The site posed a mixed chemical problem: an exposed strand edge offered backbone hydrogen bonds, while the helix beside it presented nonpolar side chains interspersed with charges of both signs. The target was an RNA polymerase sigma-70 region 4 domain-containing protein from Dermabacter, possibly a single domain of it, and the binder was a nanobody. No affinity experiments underlie these outcomes; they and the structures are all predictions.

Target sequence: MTIEVKATRSGREWDATLSIGGESIRVRARTFAQITPLVQRALADAGHTGQEVRVVTEYDDAKRGADHASAEAEAAAKMASEIRRSIIRKMRADGLSQEDIGTILGISRQRVSQLSS

Starting nanobody: DVQLVESGGGLVQPGGSLRLSCAASGFTFSRSDMGWFRQAPGKEREFIGAISPGQSIEYYAVSEKGRFTISRDNSKNTLYLQMNSLRPEDTAVYYCAADVPGRGRLREENADYWGQGTLVTVSS

In silico complex, binder last:
């Protein structure tokens, strides 16, 4: 299973504490990225291997919010592209030239060609 | 030769604090886990905690959670034990210990070098 370890800033370093096997382990790292390998080393030295380590901080809720917003933006961009392809197909079926379609939609003729299947 | 000399023991009131030092001599100690043990009257010696050579990893017996902090100063070859919120049950002889490099975690059975101890008395 995954061991979740909360890391906190202490001065210029990161601290993380966990308890396992009747012991309390404290890890200190100069950079955030060093926490995981140090925790993994401490776990292995204590006889615990095969554990996945997930380091969390006070910033994790904000990160999840930003990631969600990014995913929503990607989905919206995807939908807009499909709508644009659909209307280009209709305009072509109605007999419009790629040049006129580009002017109407505010994109280049080359872009109209790319969006035409 | 490796020598470990503890100091800083003495009499302290319950709730008080005390800082122990362990002066180490010998080149191999800068590459060893170092730590502290204690032995109360009539009891077996017990592990308190230890700290890695790079000072990035500290490990403690769960019973000492939060009250004791181990540190080391490799430039002075000195190991420290900060003890807070002391209780009469902490009365014991405190020992500094080290292993040779490569033995893994410091445990009583793999501690190669020991100091002679310093007495801490916590009296009500």
């Amino acid at each position: 299973m995954t061991i979740e370890v909360k890391a906190t800033r202490s001065g210029r370093e990161w601290d993380a504490t966990l308890s396992i096997g009747g012991e309390s382990i404290r890890v200190r790292a100069r950079t955030f990225a060093q926490i995981t390998p140090l925790v993994q080393r401490a776990l292995a030295d204590a006889g615990h291997t095969g554990q996945e380590v997930r380091v969390v901080t006070e910033y994790d809720d904000a990160k999840r919010g930003a990631d969600h917003a990014s995913a929503e933006a990607e989905a919206a961009a995807k939908m807009a592209s499909e709508i644009r392809r659909s209307i280009i197909r209709k305009m072509r079926a109605d007999g419009l030239s790629q040049e006129d379609i580009g002017t109407i939609l505010g994109i280049s003729r080359q872009r109209v060609s790319q969006l035409s299947s | 030769d490796v020598q470990l000399v503890e100091s800083g023991g003495g009499l302290v009131q319950p709730g008080g604090s005390l800082r122990l030092s362990c002066a180490a001599s010998g080149f191999t100690f800068s590459r060893s886990d170092m730590g502290w043990f204690r032995q109360a009257p009539g009891k077996e010696r017990e592990f308190i905690g230890a700290i890695s050579p790079g000072q990035s990893i500290e490990y403690y017996a769960v019973s000492e959670k939060g009250r004791f902090t181990i540190s080391r100063d490799n430039s002075k070859n000195t190991l420290y034990l900060q003890m807070n919120s002391l209780r009469p049950e902490d009365t014991a002889v405190y020992y500094c210990a080290a292993d040779v490099p490569g033995r893994g975690r410091l445990r009583e059975e793999n501690a190669d070098y020991w100091g002679q101890g310093t007495l801490v008395t916590v009296s009500s």

Numbering ran sequentially along each chain, with no antibody scheme, and every swap was in the binder. At the start, binder residues S56 and E58 in CDR2, and Y60 and V62 in the framework, paired backbone to backbone with target R28, R26, S24 and G22, respectively. S56 and I57 rested against L38 and A42 of the target helix, and E58 formed salt bridges with target R26 and R28. From CDR3, R105 and R107 both paired with target E23, and R105 also lay against target D45 and A46. Each trial was built on and compared with the best design so far, the incumbent.

Trial 1, I57Q, ranked worse than the starting design. Isoleucine had set a branched hydrocarbon against target A42, whereas the glutamine variant could not be placed reliably on the target. A polar amide probably suited this nonpolar spot poorly, though there were no new contacts to check that against. I57 stayed.

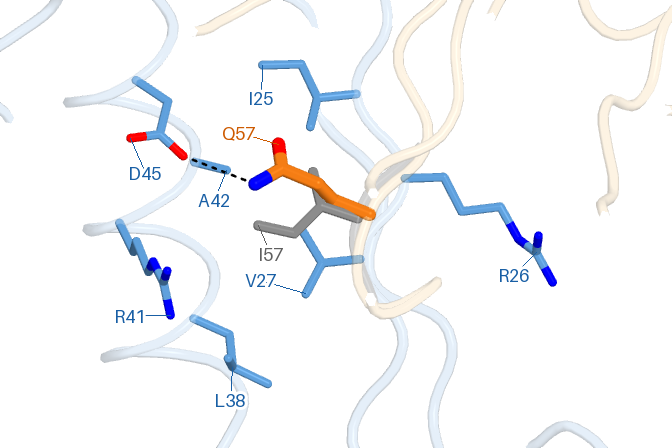
I57Q is shown with the old side chain in gray, the new one in orange, and target residues including V27, L38 and A42 in blue. Only one of the repeated predictions is pictured each time, with dashes for its possible hydrogen bonds; a bond that most other predictions lack is treated as absent in the text.

Trial 2, S56N, left predicted binding about the same. Asparagine kept the backbone hydrogen bond to target R28 but lacked serine's contact with L38. Exchanging one small polar side chain for another apparently mattered little here, and the starting design remained the incumbent.

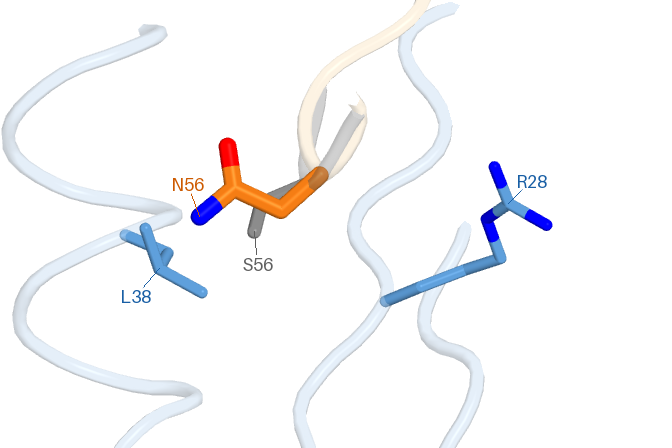
S56N is shown beside target R28 and L38.

Trial 3, S56W+E58W, gave a far poorer predicted binder. The original residues had paired with the target strand, with S56 touching target L38 and E58 bridging to R26 and R28. No trustworthy pose emerged for the variant. Bulky indoles may have obstructed the strand pairing, but the blame could not be divided between the swaps, and both were dropped.

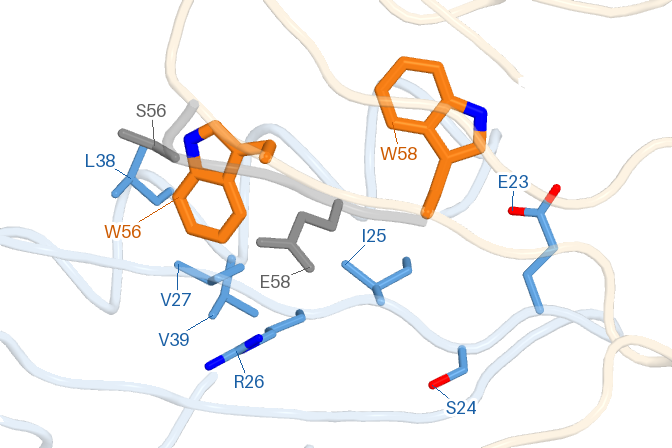
S56W+E58W is laid onto the earlier design's pose, with target E23 through V27, L38 and V39.

Trial 4, S56I, was predicted to improve binding. Like serine, isoleucine bonded to the backbone of target R28 and touched L38, but its larger hydrocarbon was plausibly a better partner for leucine. Nearby, binder I57 gained contact with target V27, and binder Y59 settled against A42 and hydrogen-bonded to its backbone, although R105 stopped leaning on target D45. The S56I variant became the incumbent.

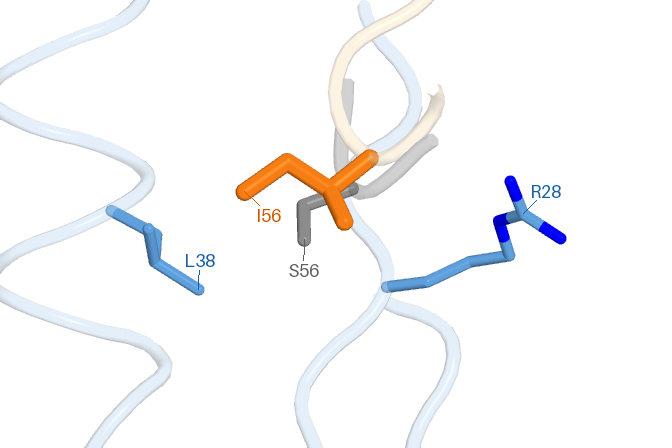
S56I is shown with target R28 and L38.

Trial 5, R105Q, was inferior by the score. In the incumbent, this CDR3 arginine lay along target E23 and formed a salt bridge with it. Glutamine preserved the backbone bond to target D45 and the contact with A46, but offered E23 only a neutral hydrogen bond. Binder R107 picked up a salt bridge to E23, which apparently did not compensate. R105 was retained.

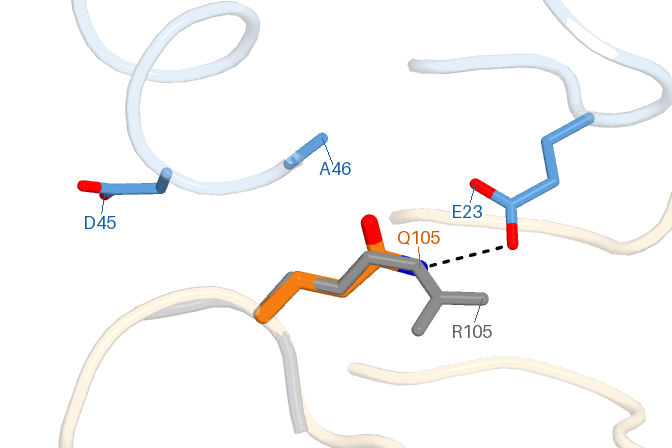
R105Q is shown among target E23, D45 and A46.

Trial 6, I56E+P101R, ranked better. Glutamate at 56 held the backbone bond to target R28 and traded the contact with L38 for a salt bridge to R41 on the helix. Position 101, in CDR3, made no persistent target contact as either proline or arginine. The new charge pair was the more visible explanation, but neither swap was tested alone, so the credit stayed unassigned. Both entered the incumbent.

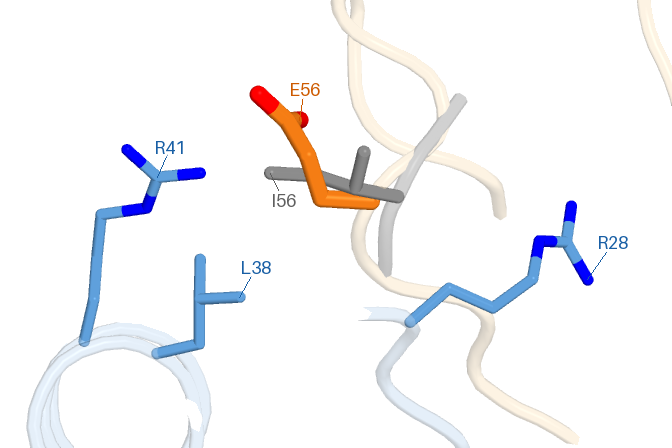
I56E is shown with target R28, L38 and R41.

Trial 7, R105P, was predicted to impair binding. Arginine had spanned target E23, D45 and A46, while proline touched only D45 and had no charge to offer E23. Binder Y59 also lost its hydrogen bond to target A42. R107 again bridged to E23 without rescuing the variant, suggesting that the position of the positive charge mattered. The incumbent stood.

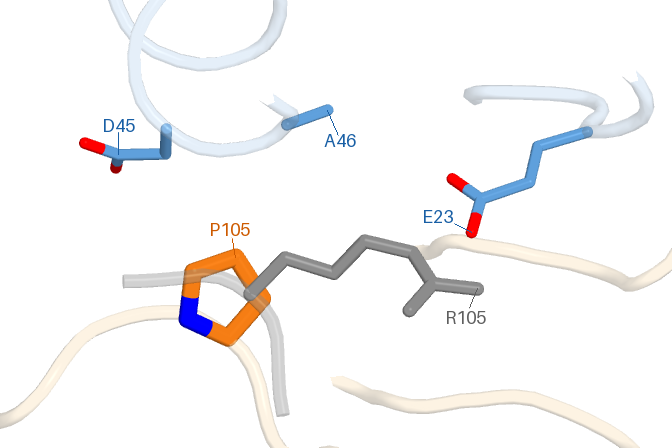
R105P is shown beside target E23, D45 and A46.

Trial 8, I57L+E58M, ranked about level with the incumbent and was not kept. Leucine still touched target V27 but shifted from A42 toward L38 and R41. Methionine kept the backbone bond to target R26 and lay against R26 and R28 in place of glutamate's salt bridges. Binder Y59 moved its hydrogen bond from target A42 to D45, and R105 left target A46. Packing along the arginines may have substituted for charge pairing, although the swaps could also have offset each other.

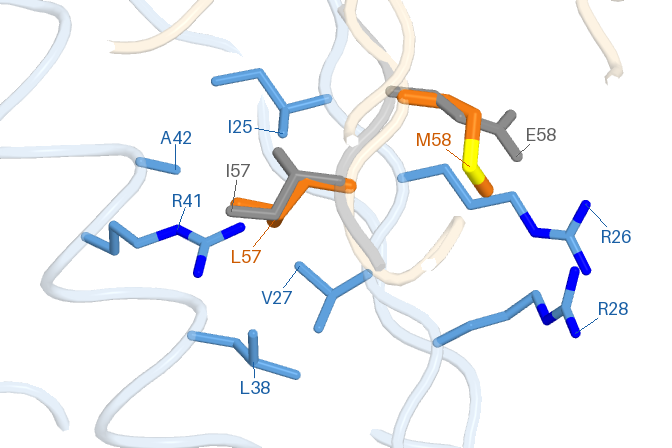
I57L+E58M is shown with target I25 through R28, L38, R41 and A42.

Trial 9, I57Y, ranked far worse. Tyrosine retained isoleucine's contacts with target V27 and A42, added I25 and D45, and hydrogen-bonded to D45. Its binder neighbor Y59, however, lost both its packing and its hydrogen bond at target A42. The hydroxyl-bearing ring may have competed with Y59 for the same patch of helix, at a cost that its own added contacts did not cover. The swap was discarded.

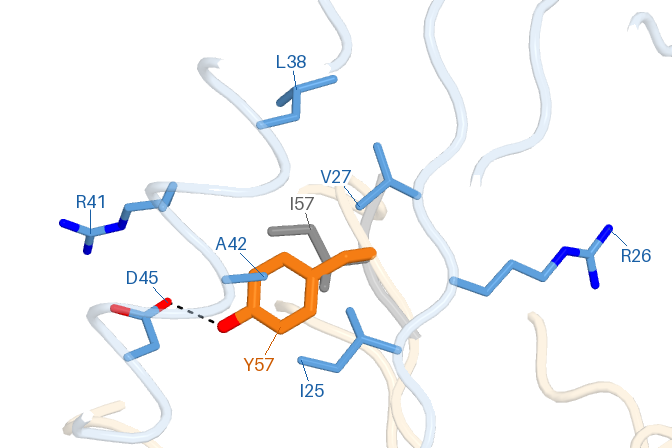
I57Y is shown among target residues including I25, V27, A42 and D45.

Trial 10, Y59F, produced a better predicted binder. This CDR2 ring sat against I25 of the target strand and A42 and A46 of the helix both before and after the swap. Removing the hydroxyl eliminated the hydrogen bond to A42, and binder R105 lost contact with target A46, so the contacts alone did not explain the gain. Possibly the hydroxyl had cost more to strip of water than its bond repaid. F59 joined the incumbent.

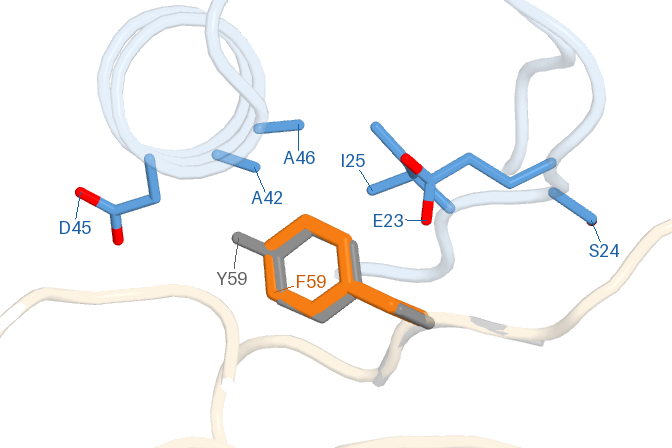
Y59F is shown with target residues including I25, A42 and A46.

Trial 11, Q55G, made no clear difference by the score. Q55, in CDR2, had made a backbone hydrogen bond with target R28, which glycine only grazed. Meanwhile binder R105 gained a backbone bond to target D45. The glutamine side chain seemed to contribute little, but with no advantage to the swap, Q55 stayed.

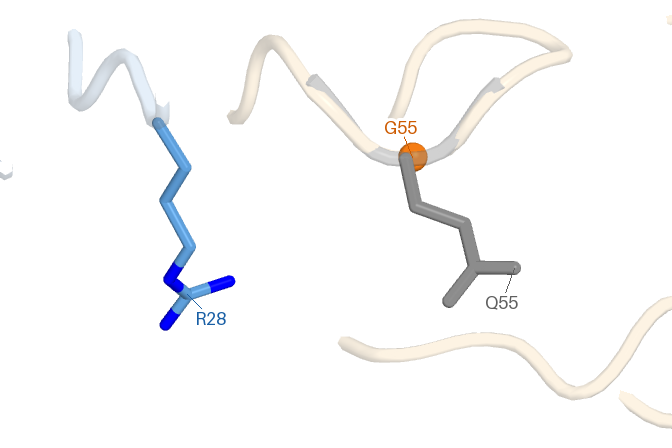
Q55G is shown next to target R28.

Trial 12, I57F, gave a comparable predicted binder. In this incumbent, isoleucine rested on target A42; phenylalanine reached V27, L38 and R41 as well. Binder E56 lost its contact with target L38, while R105 regained A46. An aromatic ring was thus tolerated, pointing to the hydroxyl as a possible problem in I57Y, although that swap had been made beside Y59 and this one beside F59. The incumbent kept I57.

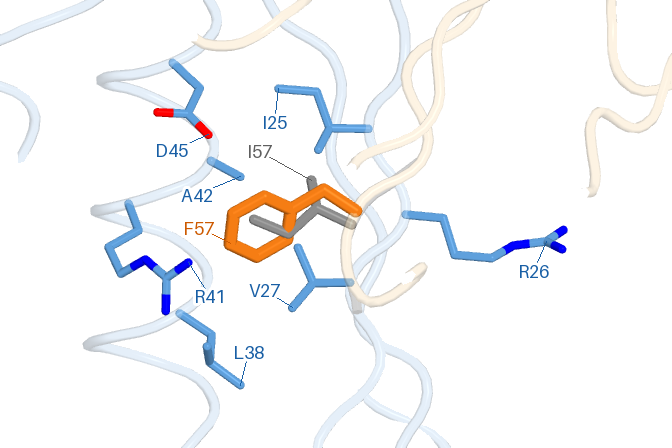
I57F is shown among target residues including V27, L38, R41 and A42.

Trial 13, E56W+R107Y, was inferior by the score. Tryptophan kept the backbone bond to target R28 but lay against R28 and A29, giving up L38 and the salt bridge to R41. At binder position 107, tyrosine hydrogen-bonded to the backbone of target A46, where arginine had bonded to that of D45. Losing the link to R41 was a plausible cost, but either swap could have been responsible. Neither was carried forward.

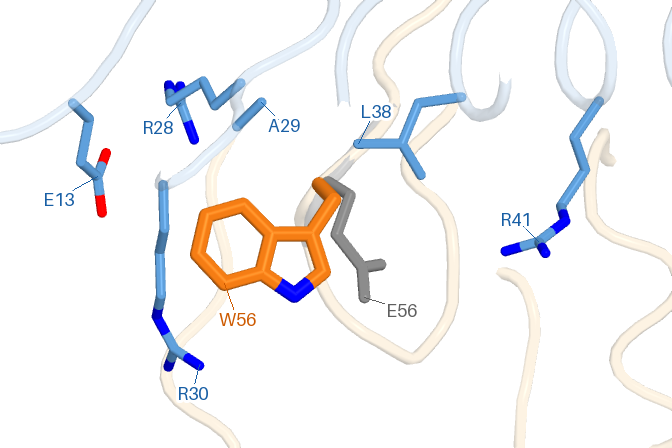
E56W is shown with target residues including R28, A29, L38 and R41.

Trial 14, E58D, was predicted to impair binding severely. Glutamate had paired with the backbone of target R26, lain against that residue and formed a salt bridge with R28. The aspartate variant yielded no dependable pose. Because aspartate carries the same charge on a side chain one methylene shorter, the loss probably reflected its shorter reach or its lower preference for strand conformations. E58 remained.

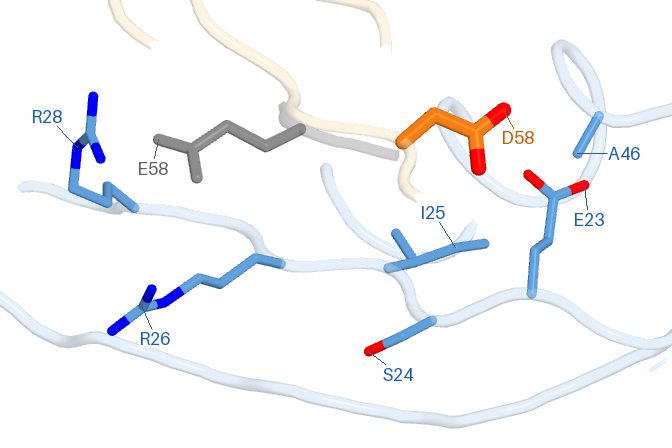
E58D is laid onto the earlier design's pose, with target residues including S24, R26 and R28.

Trial 15, I57T, ranked worse. Isoleucine had packed against target A42, but threonine only brushed I25, R26, V27 and A42. Next door, binder E56 lost both its contact with target L38 and its salt bridge to R41, though R105 regained target A46. Threonine, branched like isoleucine, seemed too small or too polar to seat this segment against the helix. The incumbent was unchanged.

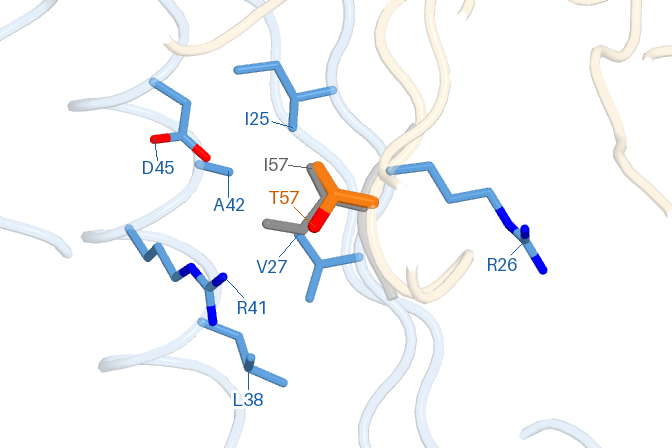
I57T is shown with target residues including I25, R26, V27 and A42.

Trial 16, R105Y, gave a poorer predicted binder and was set aside. Tyrosine lay against target E23, D45 and A46, a broader footprint than arginine's, but replaced the E23 salt bridge with a hydrogen bond. Binder F59 lost contact with target A46, and R107 left the backbone of target D45 to pair with E23. As with glutamine and proline, a neutral residue appeared unable to replace arginine here.

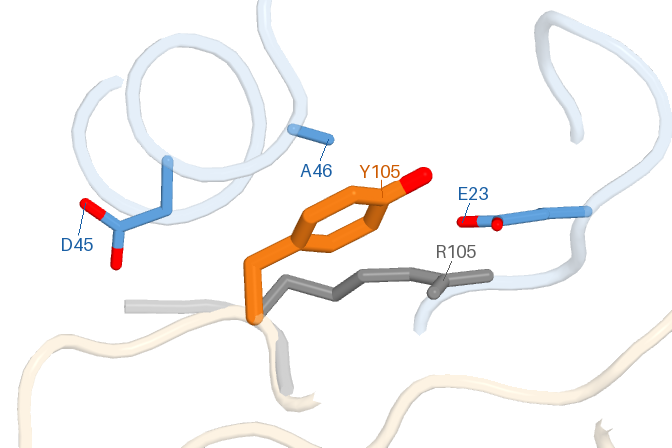
R105Y is shown beside target E23, D45 and A46.

The best design overall was the incumbent from trial 10, which differed from the start by S56E+Y59F+P101R. It ranked far better than the starting nanobody, and its interface was predicted with moderate confidence.

Final nanobody: DVQLVESGGGLVQPGGSLRLSCAASGFTFSRSDMGWFRQAPGKEREFIGAISPGQEIEFYAVSEKGRFTISRDNSKNTLYLQMNSLRPEDTAVYYCAADVRGRGRLREENADYWGQGTLVTVSS

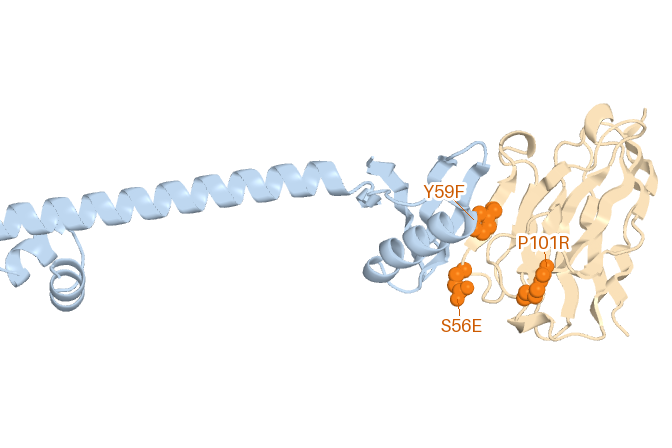
The whole final complex is shown with the target in pale blue, the binder in pale orange, and the side chains changed by S56E+Y59F+P101R as orange spheres.

The predictions favored a binder that paired with the target's strand edge through the backbones of positions 56, 58, 60 and 62, with nonpolar side chains at 57 and 59 facing the surface between strand and helix. Phenylalanine was preferred to tyrosine at 59. At 57, isoleucine and phenylalanine served about equally, and leucine was tolerated alongside E58M. At 56, isoleucine against target L38 outranked serine, and glutamate paired with target R41 ranked higher still, though only tested together with P101R. Position 58 appeared to need a long, flexible side chain lying along target R26, such as glutamate or perhaps methionine, while 105 did best as an arginine paired with target E23. The predictions disfavored polar groups at 57, the shorter aspartate at 58, neutral replacements at 105, and the combinations that put tryptophan into the paired strand.